# Editing a minibinder against the KAT2A bromodomain

The target is the bromodomain of human histone acetyltransferase KAT2A.

Target sequence: KDPDQLYTTLKNLLAQIKSHPSAWPFMEPVKKSEAPDYYEVIRFPIDLKTMTERLRSRYYVTRKLFVADLQRVIANCREYNPPDSEYCRCASALEKFFYFKLKEG

Starting binder, 92 residues: SRRYAEYSQGRRNGEVEISPRARRHLRRVLRRAETPEEMEKAAEDLRFMAELYSSDPRLSRETRELLEAMAEVGRREPPSLEGLRAILRALQ

The two are predicted to dock like this:
């Protein structure tokens, strides 16, 4: 598979994910001041800004690595937050959106 | 749970409200809405927020009315700057 084609595909996909109305809770790393116990509970934190940095540095040499990080954004949210919370509702909407986009490609 | 504490604390009376973080996000998007593209993004976010809380029986009457107004403004084609500004005022 062409590395530049994968990069462009993932760049476009990540941009669409970041623009989705439900993405706002996941745009940056969780601040300890907002969630003091977060890094005690969540062992492998990840967010959309960090994913943008990883993309730019060519870390995503496969689609599988990219999907794994997206899945972890969702999983971390569900692990830390109550299932009926605003954040988990956003996570579910974002998950539905990106699986839909993955099927398109 | 104390996670995202700002969000959780607004629910002690049993009623659901739009969280302070969600309100700040919406205000940011609405304030930036000047071009047609920005206005459409704002309208999309309003529709999404209204749908996110759709049918929640725990909503206060005031929050339900605000969400309904957000949905109505967000559905307008093309988006109305006057309508977007009205929602921004309601979120202040």
């Amino acid at each position: 598979k062409d590395p530049d084609q994968l990069y462009t595909t993932l760049k476009n996909l990540l941009a669409q994910i970041k623009s989705h109305p439900s993405a706002w809770p996941f745009m940056e790393p969780v601040k300890k001041s907002e969630a003091p116990d977060y890094y005690e509970v969540i062992r492998f934190p990840i967010d959309l800004k960090t994913m943008t940095e990883r993309l730019r540095s060519r870390y995503y040499v496969t689609r599988k690595l990219f999907v794994a990080d997206l899945q972890r954004v969702i999983a971390n949210c569900r692990e830390y937050n109550p299932p009926d919370s605003e954040y988990c509702r956003c996570a579910s909407a974002l998950e539905k959106f990106f699986y839909f986009k993955l099927k398109e490609g | 749970s104390r996670r995202y504490a700002e969000y959780s604390q607004g629910r002690r009376n049993g009623e659901v409200e739009i969280s302070p973080r969600a309100r700040r996000h919406l205000r940011r998007v609405l304030r930036r809405a000047e071009t047609p593209e920005e206005m459409e993004k704002a309208a999309e976010d309003l529709r999404f927020m209204a749908e996110l809380y759709s049918s929640d029986p725990r909503l206060s009457r005031e929050t339900r009315e605000l969400l309904e107004a957000m949905a109505e403004v967000g559905r307008r084609e093309p988006p109305s700057l006057e309508g977007l500004r009205a929602i921004l005022r309601a979120l202040q």

The site spans target loop residues including P21, W24, M27 and E34, and helical residues including E86, Y87 and R89. All structures and outcomes here are a model's predictions, plausible but untested. Each step edits the best design so far, the incumbent.

## Step 1: S to K at position 19, L to Y at position 52

Q: How do larger side chains fare in a loop and helix 2?

A: Predicted binding is greatly reduced. Binder S19 had hydrogen-bonded to target E86, and L52 had rested against target R89. The variant cannot be placed reliably, so the cause is unclear.

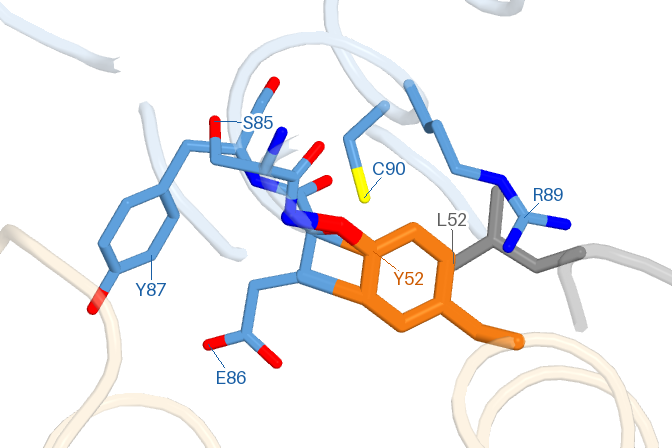
L to Y at position 52 near target E86, R89 and C90, with the old side chain gray, the new orange and target residues blue. Only one of the repeated predictions is pictured each time, with dashes for its possible hydrogen bonds; a bond that most other predictions lack is treated as absent in the text.

## Step 2: Y to F at position 4, R to E at position 76

Q: What follows these loop edits?

A: The modelled interface deteriorates. Without its hydroxyl, residue 4 keeps target N81 but trades Y87 for P82. Position 76 has no stable target contact either way, though its charge reversal could contribute.

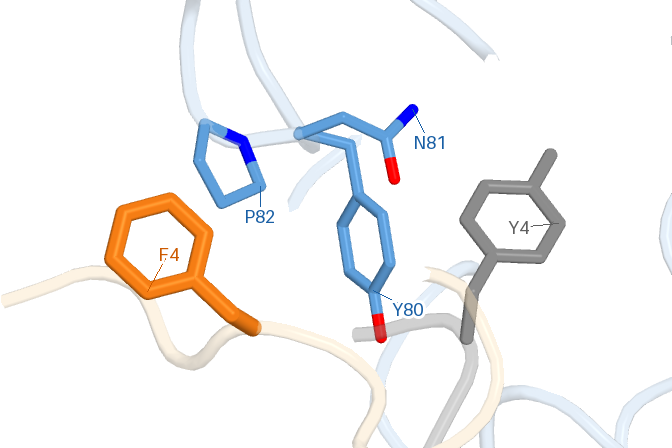
Y to F at position 4 near target Y80, N81 and P82, with the old binder overlaid on the new pose.

## Step 3: D to E at position 45

Q: Does a longer acid in helix 2 matter?

A: Yes, it is inferior by the score. Binder D45 had touched target P21; the variant yields no dependable pose to explain the decline.

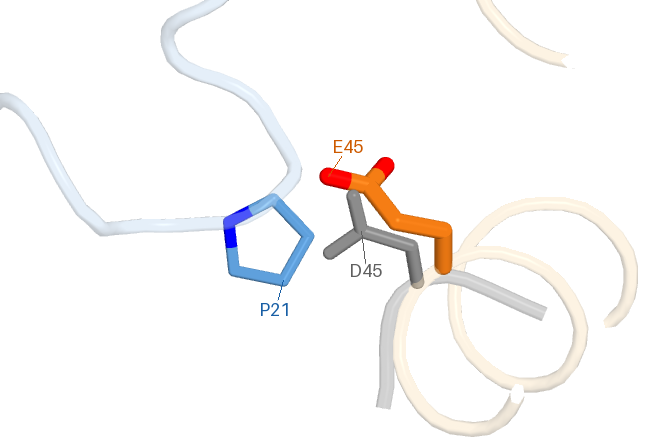
D to E at position 45 beside target P21.

## Step 4: H to F at position 25, D to Q at position 45

Q: What comes of editing both helices?

A: Predicted binding is greatly improved, and this becomes the incumbent. In helix 1, F25 retains target W24 and adds M27, a hydrophobic pair suited to a phenyl ring. Binder Q45 still touches target P21 and now hydrogen-bonds to its backbone, as an amide donor can. Either edit may contribute.

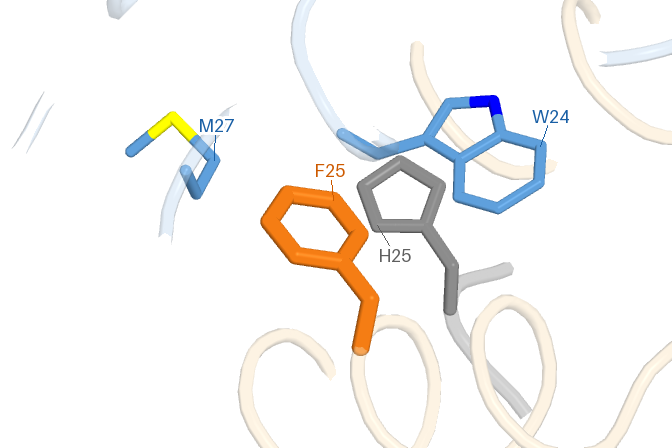
H to F at position 25 beside target W24 and M27.

## Step 5: K to E at position 41, L to A at position 52

Q: How does helix 2 take a charge reversal and a shorter side chain?

A: The design is far inferior by the score, and its placement is uncertain. Glutamate cannot donate K41's hydrogen bond to the target S19 backbone, and alanine probably cannot match L52's reach across target W24, E86 and C90.

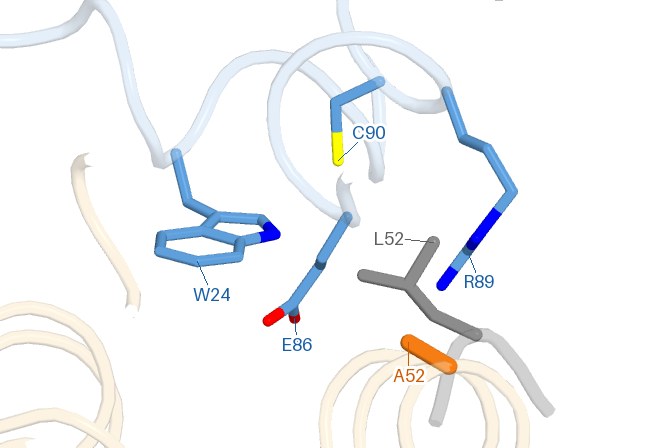
L to A at position 52 near target W24, E86, R89 and C90.

## Step 6: F to H at position 25, T to D at position 35

Q: What if histidine returns alongside a new loop acid?

A: Predicted binding is reduced. Residue 25 keeps target W24 but loses M27, and the binder shifts. Position 35 makes no lasting target contact, suggesting that the ring matters more.

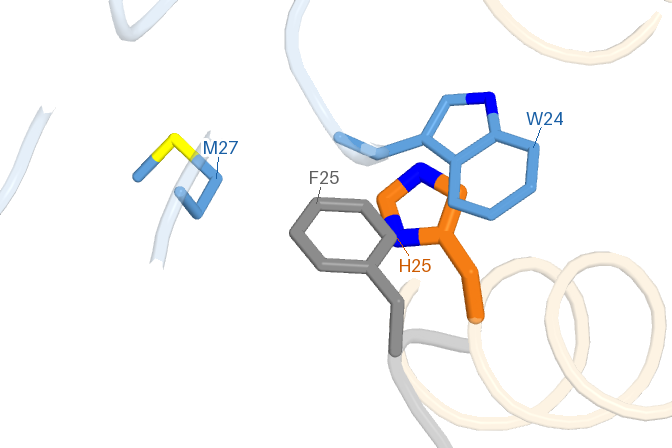
F to H at position 25 beside target W24 and M27.

## Step 7: S to R at position 8

Q: What does a long, positive loop residue do?

A: Predicted binding is essentially unchanged. Binder S8 had packed against target Y87 and made a backbone hydrogen bond to it; R8 only grazes target P82. New contacts elsewhere in the shifted pose may compensate.

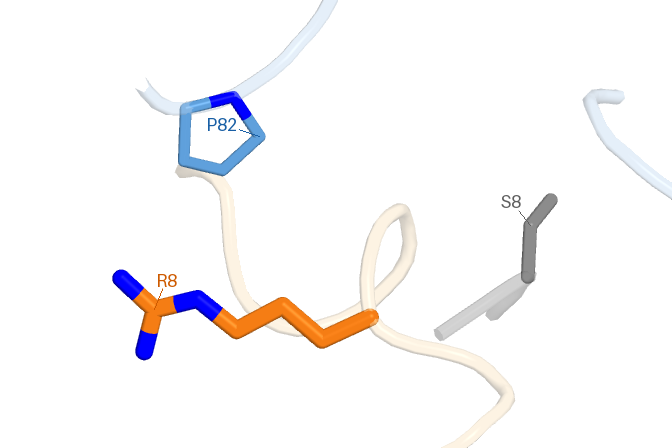
S to R at position 8 near target P82, with the old binder overlaid on the new pose.

## Step 8: Y to H at position 4, R to N at position 11

Q: How do smaller loop residues compare?

A: They are about level by the score. Binder Y4 had touched target V30, A35, Y80, N81 and Y87; H4 keeps target Y80 and hydrogen-bonds to D37, perhaps offsetting the lost packing. Position 11 remains unengaged.

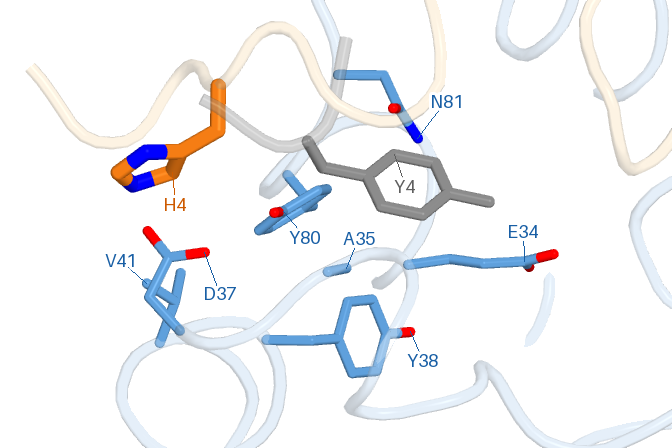
Y to H at position 4 near target A35, D37, Y80 and N81.

## Step 9: F to H at position 25, K to R at position 41

Q: Where does this pair of helix edits lead?

A: The modelled interface deteriorates. The pose moves, residue 25 loses target M27, and residue 41 loses its hydrogen bond to the target S19 backbone despite staying positive. Either loss could matter.

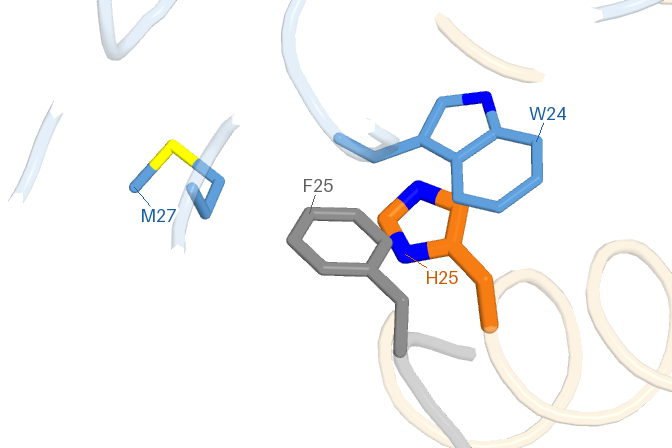
F to H at position 25 with target W24 and M27.

## Step 10: R to Y at position 11, D to F at position 56

Q: What is the effect of two aromatic loop residues?

A: The design is slightly superior by the score, and both edits carry forward. Unlike the aspartate, F56 settles against target E86 and R89, plausibly covering their side-chain carbons. Residue 11 still has no consistent partner, making F56 the likelier contributor.

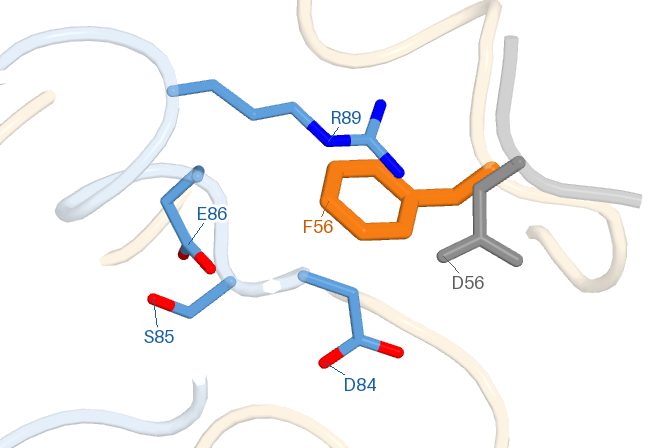
D to F at position 56 near target D84, S85, E86 and R89.

## Step 11: R to L at position 21

Q: What happens when a helix 1 charge becomes hydrophobic?

A: The modelled interface improves slightly, giving a new incumbent. Arginine had formed a salt bridge with target E34 and hydrogen bonds to the target backbone at P25, E28 and P29. Leucine lies against target W24 and P25, perhaps gaining because it costs less to remove from water.

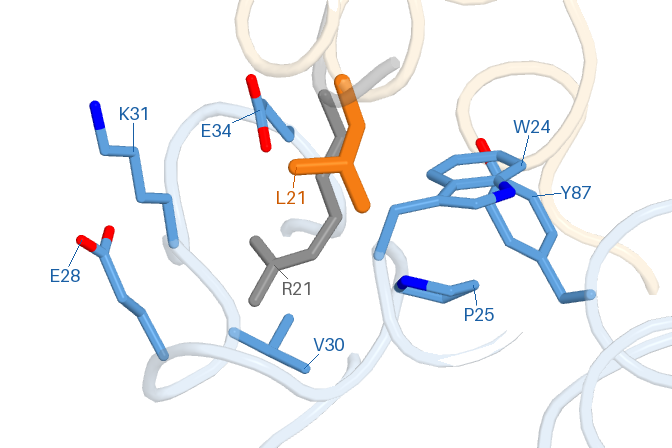
R to L at position 21 near target W24, P25, E28 and E34.

## Step 12: S to R at position 8

Q: How does this loop edit fare on the current incumbent?

A: Predicted binding stays about the same. Residue 8 trades packing against target Y87 for a backbone hydrogen bond to it and a salt bridge with target E34. Binder F25 loses target M27, possibly cancelling any gain.

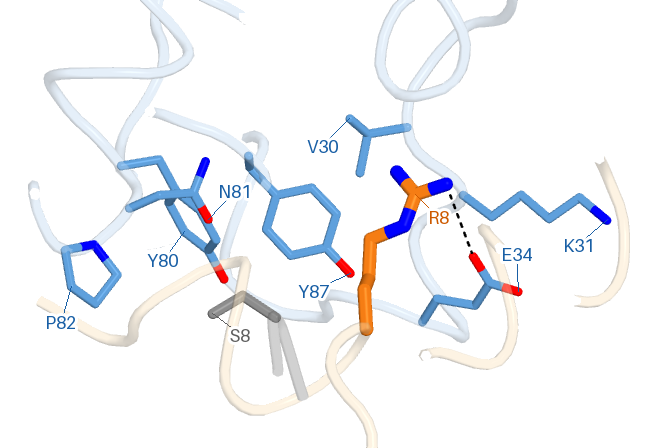
S to R at position 8 near target E34 and Y87.

## Step 13: F to H at position 25

Q: What does this helix 1 edit do alone?

A: It is inferior by the score. The binder shifts, and the smaller, more polar ring holds target W24 but not M27. This isolates phenylalanine's advantage, probably better hydrophobic coverage.

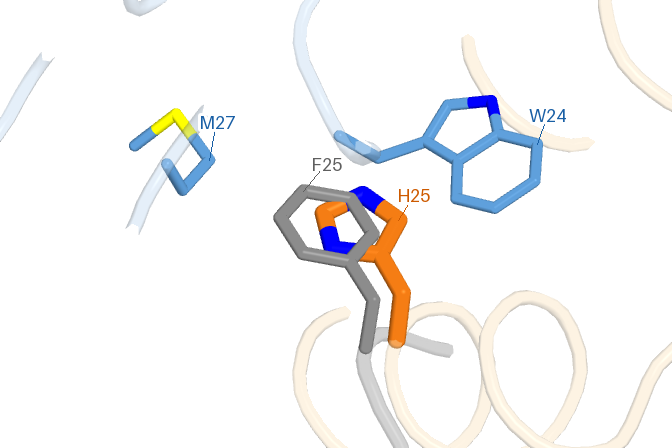
F to H at position 25 next to target W24 and M27.

## Step 14: L to R at position 21, A to V at position 50

Q: What if arginine returns, with valine in helix 2?

A: The modelled interface holds roughly steady. In a shifted pose, residue 21 gives up target W24 for a salt bridge with target E34 and a hydrogen bond to the target P25 backbone, apparently a comparable trade. Position 50 engages nothing steadily on the target.

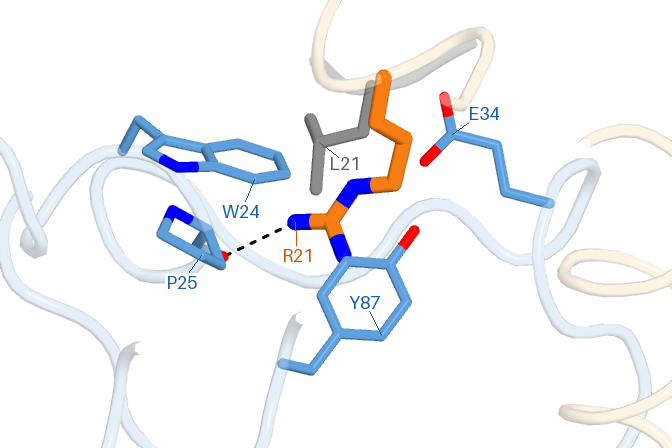
L to R at position 21 near target W24, P25, E34 and Y87.

## Step 15: S to K at position 8

Q: Does lysine in this loop make a difference?

A: Predicted binding is practically unchanged. Residue 8 moves from target Y87 to P82 as the pose adjusts, suggesting an adaptable loop.

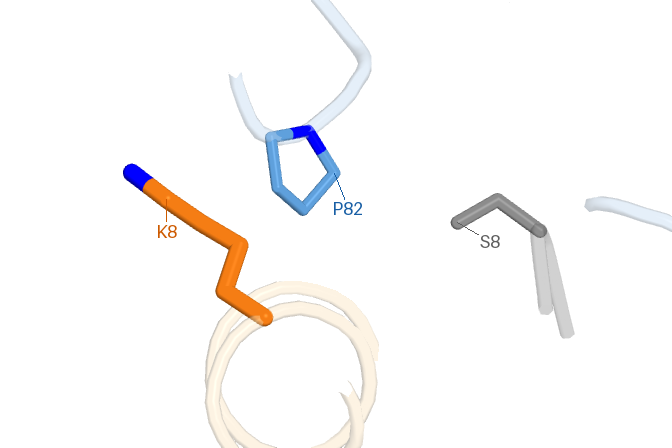
S to K at position 8 near target P82, with the old binder overlaid on the new pose.

## Step 16: L to A at position 52

Q: What results from shortening only this helix 2 residue?

A: The modelled interface deteriorates sharply. Leucine had spanned target W24, E86 and R89, whereas alanine makes just a backbone hydrogen bond to R89. The missing carbons probably leave a gap.

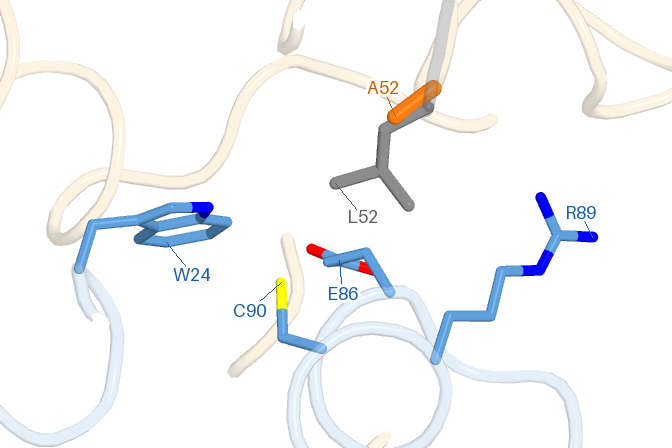
L to A at position 52 beside target W24, E86, R89 and C90.

## Step 17: S to N at position 19, R to E at position 24

Q: How do a loop amide and a helix 1 charge reversal combine?

A: Predicted binding is reduced. Binder N19 keeps serine's hydrogen bond to target Y87, adds one to E86 and touches target W24. However, binder residue 24 loses its packing against target K31 and its salt bridge with target E34, which may outweigh those gains.

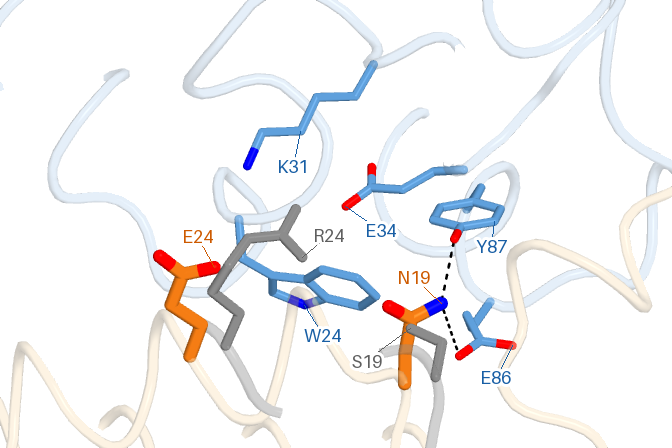
S to N at position 19 and R to E at position 24 near target W24, K31, E34, E86 and Y87.

## The final design

The best design comes from step 11 and is far superior to the start by the score. It carries Y11, L21, F25, Q45 and F56.

Final sequence: SRRYAEYSQGYRNGEVEISPLARRFLRRVLRRAETPEEMEKAAEQLRFMAELYSSFPRLSRETRELLEAMAEVGRREPPSLEGLRAILRALQ

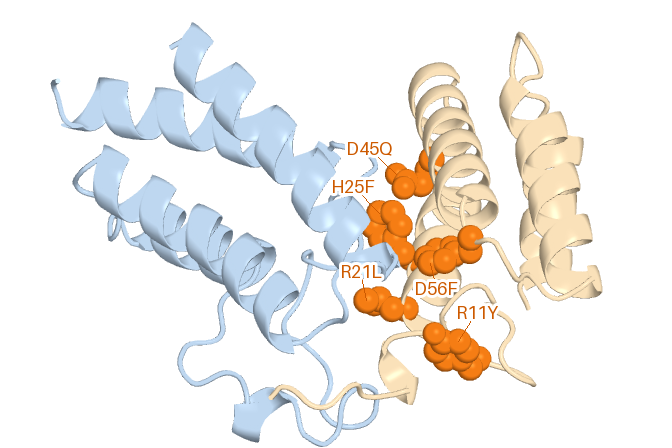
The final complex, target pale blue and binder pale orange, with side chains differing from the start as orange spheres.

## What this target wants

The predictions favor hydrophobic cover around target W24, most clearly from binder F25, which also reaches target M27, and binder L52, which extends to target E86 and R89. Leucine has at most a slight edge over arginine at position 21.

With support only from paired edits, they also favor an amide at 45 for the target P21 backbone, an aromatic ring at 56 against target E86 and R89, and keeping binder R24 and K41. Position 8 accepts serine, arginine or lysine about equally.

The predictions argue against alanine at 52, histidine at 25 and glutamate at 45. Tyrosine at 52 and acids at 24 or 41 are suspect, though none is tested alone.